The target is an acylphosphatase from Apilactobacillus, a small enzyme that hydrolyzes acyl phosphates. The site of interest spans two helices, the loop following the second, and the start of a strand.

Target sequence: MTNKNIEIIILGRVQGVGFRYSTKKVADRMNLNGFVQNLTDGSVLIHVNGEESIVDEFVSEIKDSPTPYGQVDNMKITNINEIHYKGFIIK

The binder is a 119-residue nanobody, which starts as: QWQLVESGGGLVQAGGSLRLSCTASGFAVSKYYQGWYRQTAGNEREWVAFILKVGVTMYADSVKGRFTISRDNAKNTVYLQMNSLKPEDTAVYYCATRRVTGGGVKHYWGQGTPVTVSS

Co-folded model of the target and the binder:
């Protein structure tokens, strides 16, 4: 089993549409660790850690927007150092 | 070629229940978002409930605790169980999915199923 630790920067209609709340629900359902946070430039920042195939499935869910009114226009994904978060939180 | 067909609407007394069905063809419901929306005359469609690929569900505040969305992958069907119905729930109910493609999002809608809740 292989862990994956990534940072995701998401551009689009992603603030003020329930995006962080839905992202947390998805991450909790999938037993992933990390956080989701609004950035001042209007983007959303996610750090997520978990088993590689589960993290990939999470990314697929987020890419399609986990909200009825949100829209993901772009995602930038980078590998990061292992994170030691307890559960998944909204910052 | 993607189609959604709603059924199960009708006339019901306040306090009653209905179960709406949305059968999909051309795609597997497990691989995409599905949502229920409703529309009254002269108004835009409003979101009611959704279910994500991974099974996470969310509801509009006006229906929380009364409506439940669920999915049967083997029947390729999405349901909306509506309990404790109120006259305010009277609307045409639509099932929807969406497909994210290169540079865009395309929405697919069913024909709608009317629900009337009498007082």
């Amino acid at each position: 089993m292989t862990n994956k630790n990534i940072e995701i920067i998401i551009l689009g209609r992603v603030q003020g549409v329930g995006f962080r709340y839905s992202t947390k629900k998805v991450a909790d359902r999938m037993n992933l660790n990390g956080f989701v946070q609004n950035l001042t430039d209007g983007s959303v920042l996610i750090h997520v850690n978990g088993e590689e195939s589960i993290v990939d499935e999470f990314v697929s869910e987020i890419k399609d927007s986990p909200t009825p009114y949100g829209q993901v226009d772009n995602m930038k994904i980078t590998n990061i150092n292992e994170i030691h978060y307890k559960g998944f939180i909204i910052k | 070629q993607w189609q959604l067909v709603e059924s199960g609407g009708g006339l019901v007394q306040a306090g009653g229940s209905l179960r709406l069905s949305c059968t999909a063809s051309g795609f597997a419901v497990s691989k995409y978002y599905q949502g229920w929306y409703r529309q009254t005359a002269g108004n835009e469609r409003e979101w009611v409930a959704f279910i994500l690929k991974v099974g996470v569900t969310m509801y509009a505040d006006s229906v929380k605790g009364r409506f439940t969305i669920s999915r049967d992958n083997a029947k390729n069907t999405v349901y909306l169980q509506m309990n404790s119905l109120k006259p305010e729930d009277t609307a045409v109910y639509y099932c929807a999915t969406r497909r994210v493609t290169g540079g865009g999002v395309k929405h697919y809608w069913g024909q709608g199923t009317p629900v009337t809740v009498s007082s």

All structures and binding outcomes here are computed, with no experimental measurements behind them. Residues are numbered sequentially along each chain, without an antibody numbering scheme. Each candidate makes one substitution in the template, meaning the best design so far.

The first candidate is Y33F, in the binder's CDR1, where the tyrosine rests against P68 in the target's loop. In the predictions, Y33F seems to enhance affinity, and it becomes the template. Phenylalanine keeps the proline contact, while binder M58 loses its contact with target S22. Aromatic rings sit well against proline, and the hydroxyl may have cost something to bury without a partner.

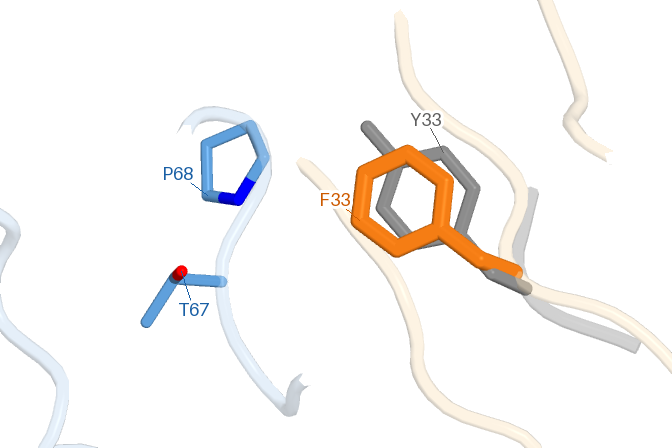
Y33F beside target T67 and P68, with the old side chain gray, the new one orange and target residues blue. Dashes in these pictures mark polar contacts in a single prediction; some don't hold up in repeat predictions, and the text doesn't count them.

F33L replaces that ring on target P68 with a branched aliphatic side chain. Due to F33L, the modelled interaction is undermined, so F33 stays. Leucine touches target T67 and P68, and binder R98 gains a hydrogen bond to the backbone of target G70, but binder F50 loses touch with target P66. A flat ring may simply fit the proline better than leucine does.

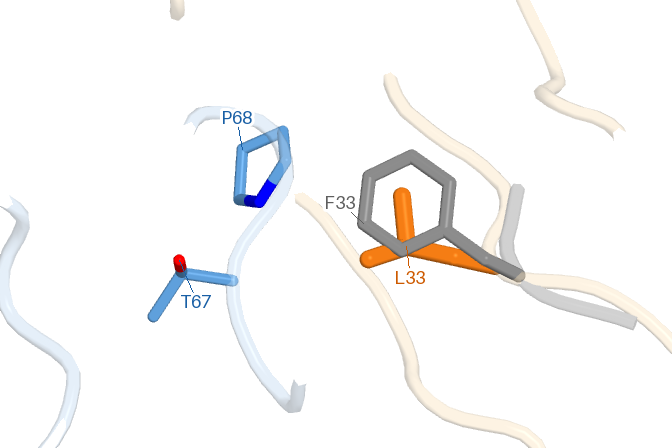
F33L shown with target T67 and P68.

V54H moves to CDR2. The valine nestles against target V26, M30 and E61, while its backbone hydrogen-bonds to target R29 and E61. The predicted effect on binding, judged against the template, is a large reduction. This candidate cannot be placed reliably on the target, so its contacts are unknown. A larger, polar ring plausibly fits poorly in the partly hydrophobic space between the helices.

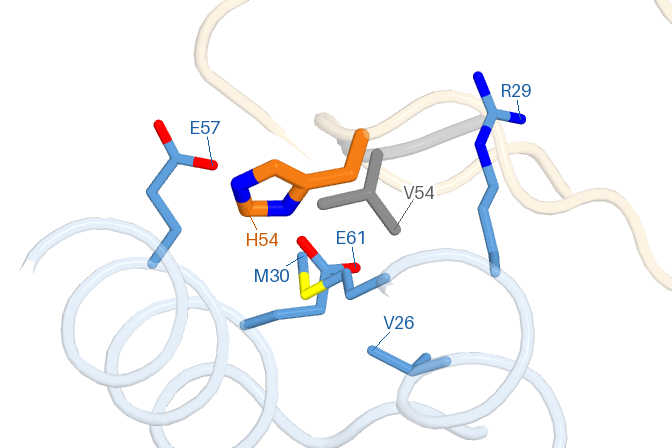
V54H among target V26, R29, M30, E57 and E61.

L52N puts a polar amide in place of a CDR2 leucine that leans on target E61 and P66. The binder bearing L52N is expected to stick far worse than the template. No dependable arrangement of the complex emerges. Asparagine is roughly leucine's shape, which suggests that the loss of nonpolar surface matters.

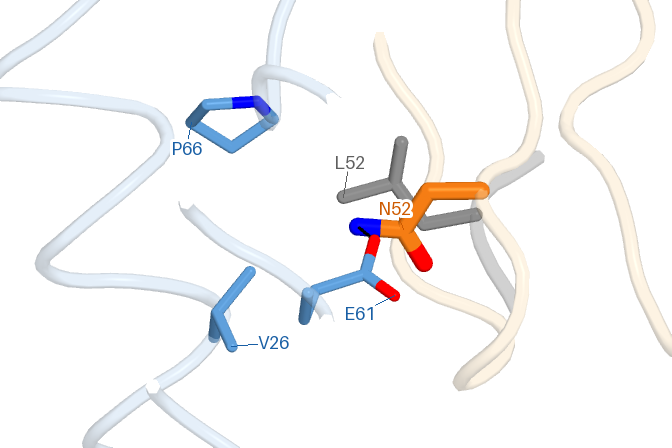
L52N near target V26, E61 and P66.

L52M offers target E61 and P66 a long, unbranched hydrophobic chain instead of the same leucine. Introducing it sharply lowers predicted affinity, and L52 stays. The binding geometry is again uncertain. Hydrophobicity alone appears insufficient, and leucine's compact, branched shape may be part of the fit.

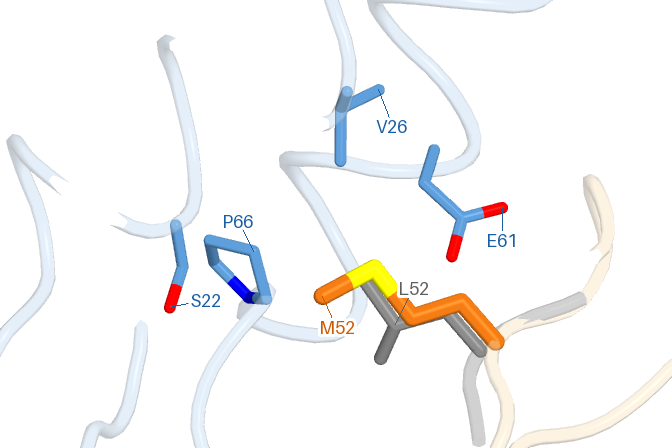
L52M with target S22, V26, E61 and P66.

F50W enlarges the CDR2 ring that lies against target P66 and P68. The prediction classes it as strongly affinity-reducing. There is no trustworthy model of the new contacts, but tryptophan's double ring may be too bulky for the space beside the prolines.

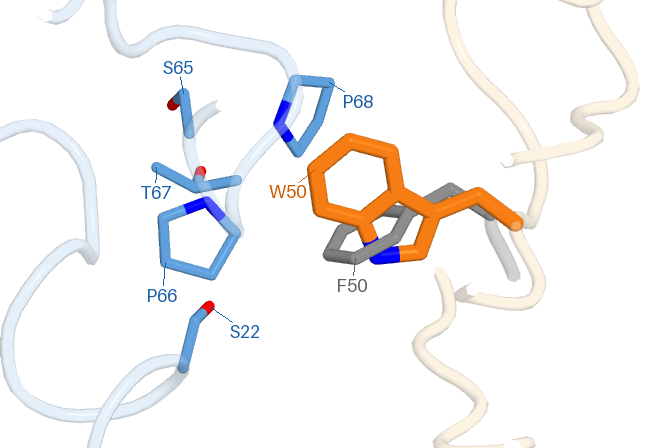
F50W beside target S22 and the loop from S65 to P68.

F50R exchanges the same phenylalanine on target P66 and P68 for a flexible, positively charged side chain. It seems to diminish computed affinity greatly, so F50 is retained. The binder finds no well-defined position. Taken with the tryptophan result, this suggests that the spot prefers a nonpolar ring of modest size.

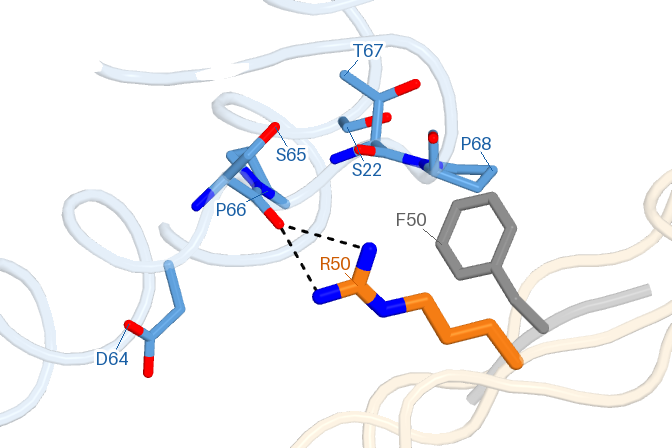
F50R with target S22, D64 and the loop from S65 to P68.

K53L alters a CDR2 lysine that forms a salt bridge with target D64 and hydrogen-bonds to target S60, including its backbone. The lysine also lies along target E61 and bonds to it through its own backbone. Due to K53L, the predicted interaction is severely undermined. The resulting structure is too uncertain to read, but a leucine side chain can supply neither charge nor hydrogen bonds, a likely cause.

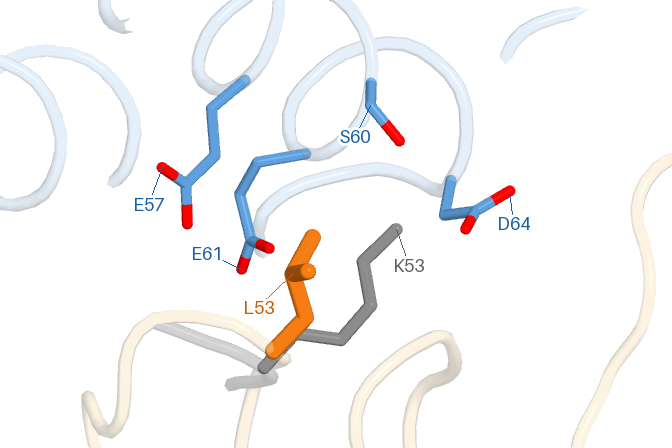
K53L facing target E57, S60, E61 and D64.

L52W places the largest aromatic side chain where leucine meets target E61 and P66. Relative to the template, the computed effect on binding is a steep reduction. No convincing complex is obtained. Crowding is a reasonable guess, consistent with a position that is sensitive to shape.

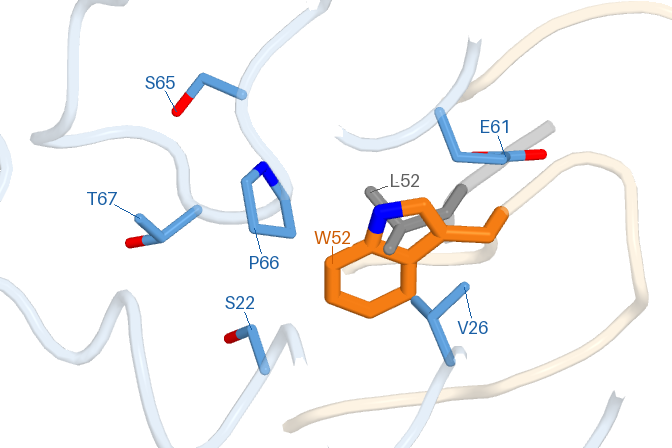
L52W surrounded by target S22, V26, E61, S65, P66 and T67.

K53Q swaps the lysine that engages target S60, E61 and D64 for a neutral side chain that can still form hydrogen bonds. The binder bearing K53Q is predicted to hold the target far less well than the template, which keeps K53. Its placement is unresolved. Both glutamine and leucine remove the positive charge, so attraction to this acidic stretch of helix is probably important.

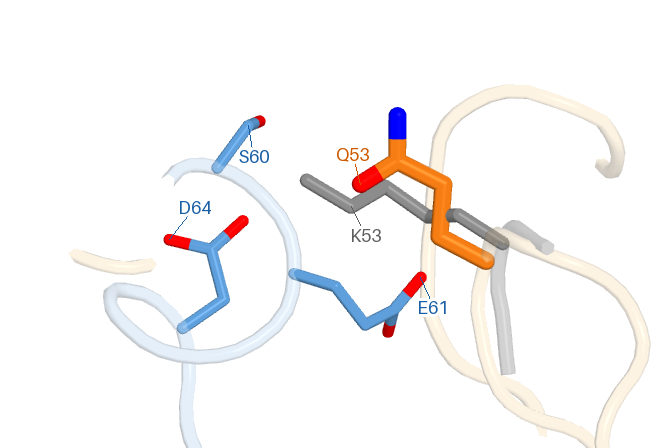
K53Q laid onto the template's bound position, with target S60, E61 and D64.

M58D puts a short acidic side chain in place of a CDR2 methionine that touches target Y21 and K25. Introducing M58D raises the binder's predicted affinity, and the substitution joins the template. Aspartate trades those packing contacts for a salt bridge with target K25, while binder F50 loses contact with target P66. Pairing with the lysine's charge appears to be worth more than the packing given up.

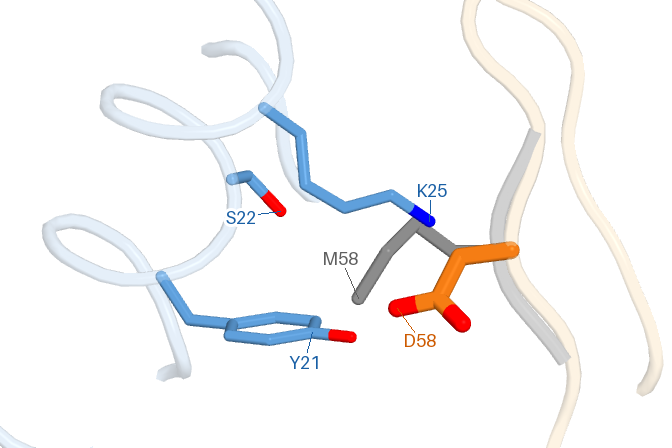
M58D next to target Y21, S22 and K25.

V105T, in CDR3, changes a methyl group to a hydroxyl on a residue that sits against target Q71. It registers as affinity-enhancing in the predictions and is carried forward. Threonine only grazes Q71, so the contacts do not explain the gain. A more polar residue may be more comfortable at the edge of the interface.

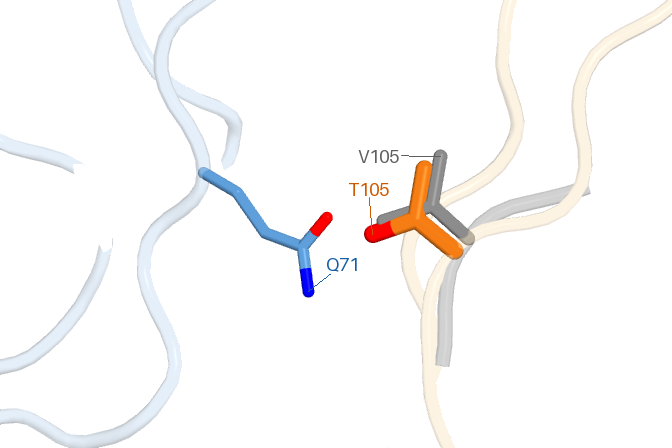
V105T alongside target Q71.

G103S adds a small polar side chain to a CDR3 glycine that has no consistent contact with the target. It seems to leave predicted affinity about intact, and the template keeps its glycine. Serine makes no lasting contact either, which is probably why the change matters little.

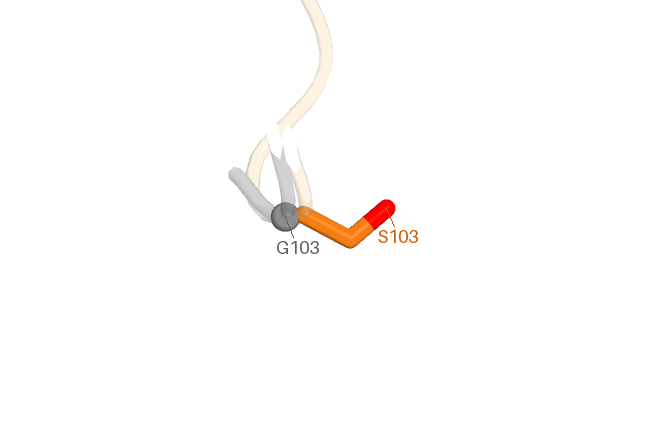
G103S, with no target residue close enough to be drawn.

D58E lengthens the acidic side chain paired with target K25 by one methylene. Due to this substitution, the modelled interaction is weakened, and D58 stays. Glutamate keeps the salt bridge and also touches and hydrogen-bonds to target Y21, so added contacts are no guarantee of a better design. The shorter aspartate may hold its charge in place at a lower cost in flexibility.

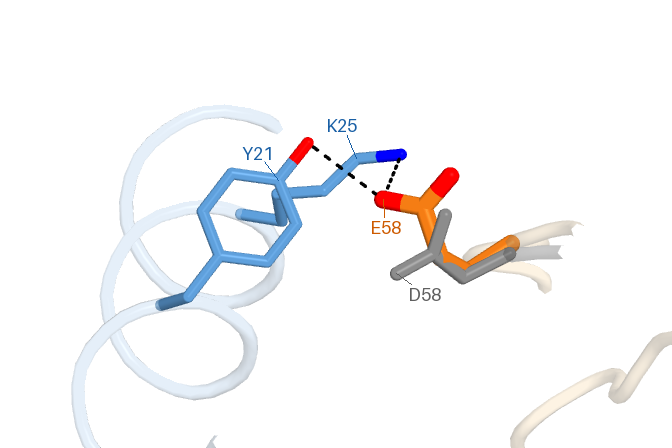
D58E with target Y21 and K25.

L52Y sets a phenol ring where leucine contacts target E61 and P66. Its expected effect on binding, compared with the template, is a large reduction. The new contacts cannot be assigned with confidence. As with asparagine, methionine and tryptophan, the simplest reading is that tyrosine fails to reproduce leucine's combination of size, shape and nonpolar surface.

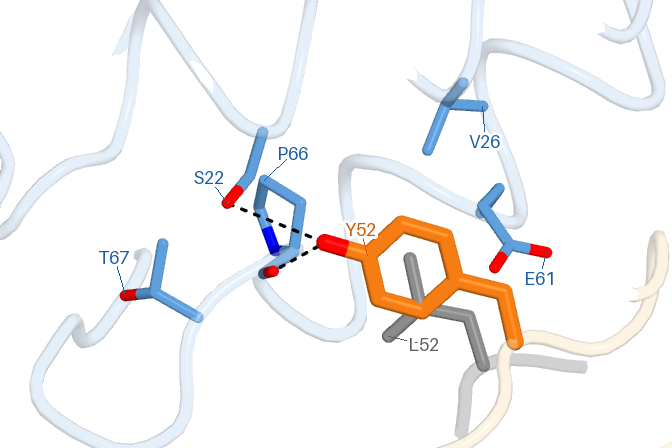
L52Y near target S22, V26, E61, P66 and T67.

V54E brings a negative charge to the position where valine touches target V26, M30, E57 and E61 and bonds through its backbone to target R29 and E61. The binder bearing V54E is predicted to stick far worse than the template, so valine remains. No reliable bound structure results. Repulsion from the target's glutamates could contribute, though histidine's similar outcome suggests a broader dislike of large, polar side chains here.

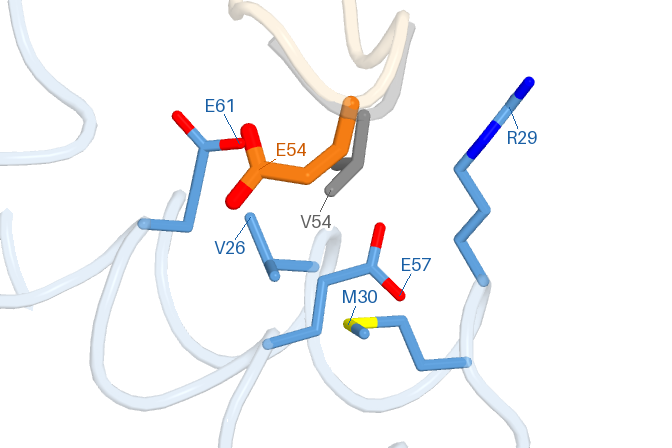
V54E laid onto the template's bound position, among target V26, R29, M30, E57 and E61.

The best design of the series carries Y33F+M58D+V105T. It ranks far above the start in predicted binding, and its interface is modelled with confidence.

Final sequence: QWQLVESGGGLVQAGGSLRLSCTASGFAVSKYFQGWYRQTAGNEREWVAFILKVGVTDYADSVKGRFTISRDNAKNTVYLQMNSLKPEDTAVYYCATRRVTGGGTKHYWGQGTPVTVSS

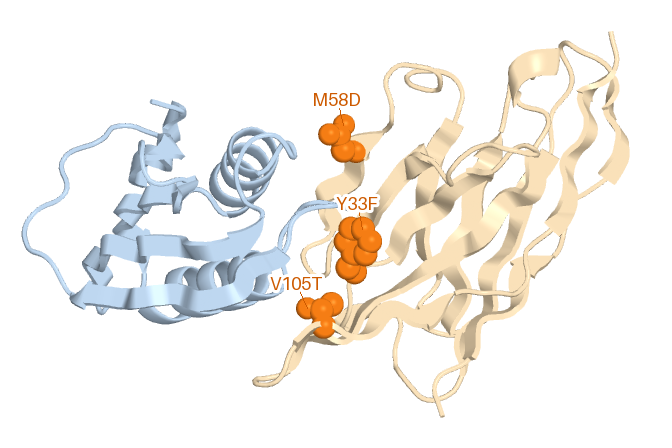
The whole final complex, with the target pale blue, the binder pale orange and side chains that differ from the start as orange spheres.

For this target, the predictions favor a binder whose CDR2 fits the helices closely and complements their charges. That means leucine at 52 against target E61 and P66, a small hydrophobic valine at 54 against target V26 and M30, lysine at 53 for target D64, and a short acidic aspartate at 58 for target K25. On the target's loop, they favor phenylalanines at binder positions 33 and 50, both meeting target P68. At the periphery, threonine is preferred to valine at binder position 105, while 103 accepts glycine or serine.

Other modelled contacts persist from start to finish, though no substitution tests them. Binder W47 lies against target P68 and Y69, binder V56 and T57 engage the helix around target K25, binder R98 hydrogen-bonds to the target's loop backbone, and binder V100 touches target D64.

The predictions argue most strongly against replacing the binder's L52, removing the charge at 53, putting a large polar residue at 54, or adding bulk or positive charge at 50. They also disfavor, less severely, losing the ring at 33 or lengthening the acid at 58.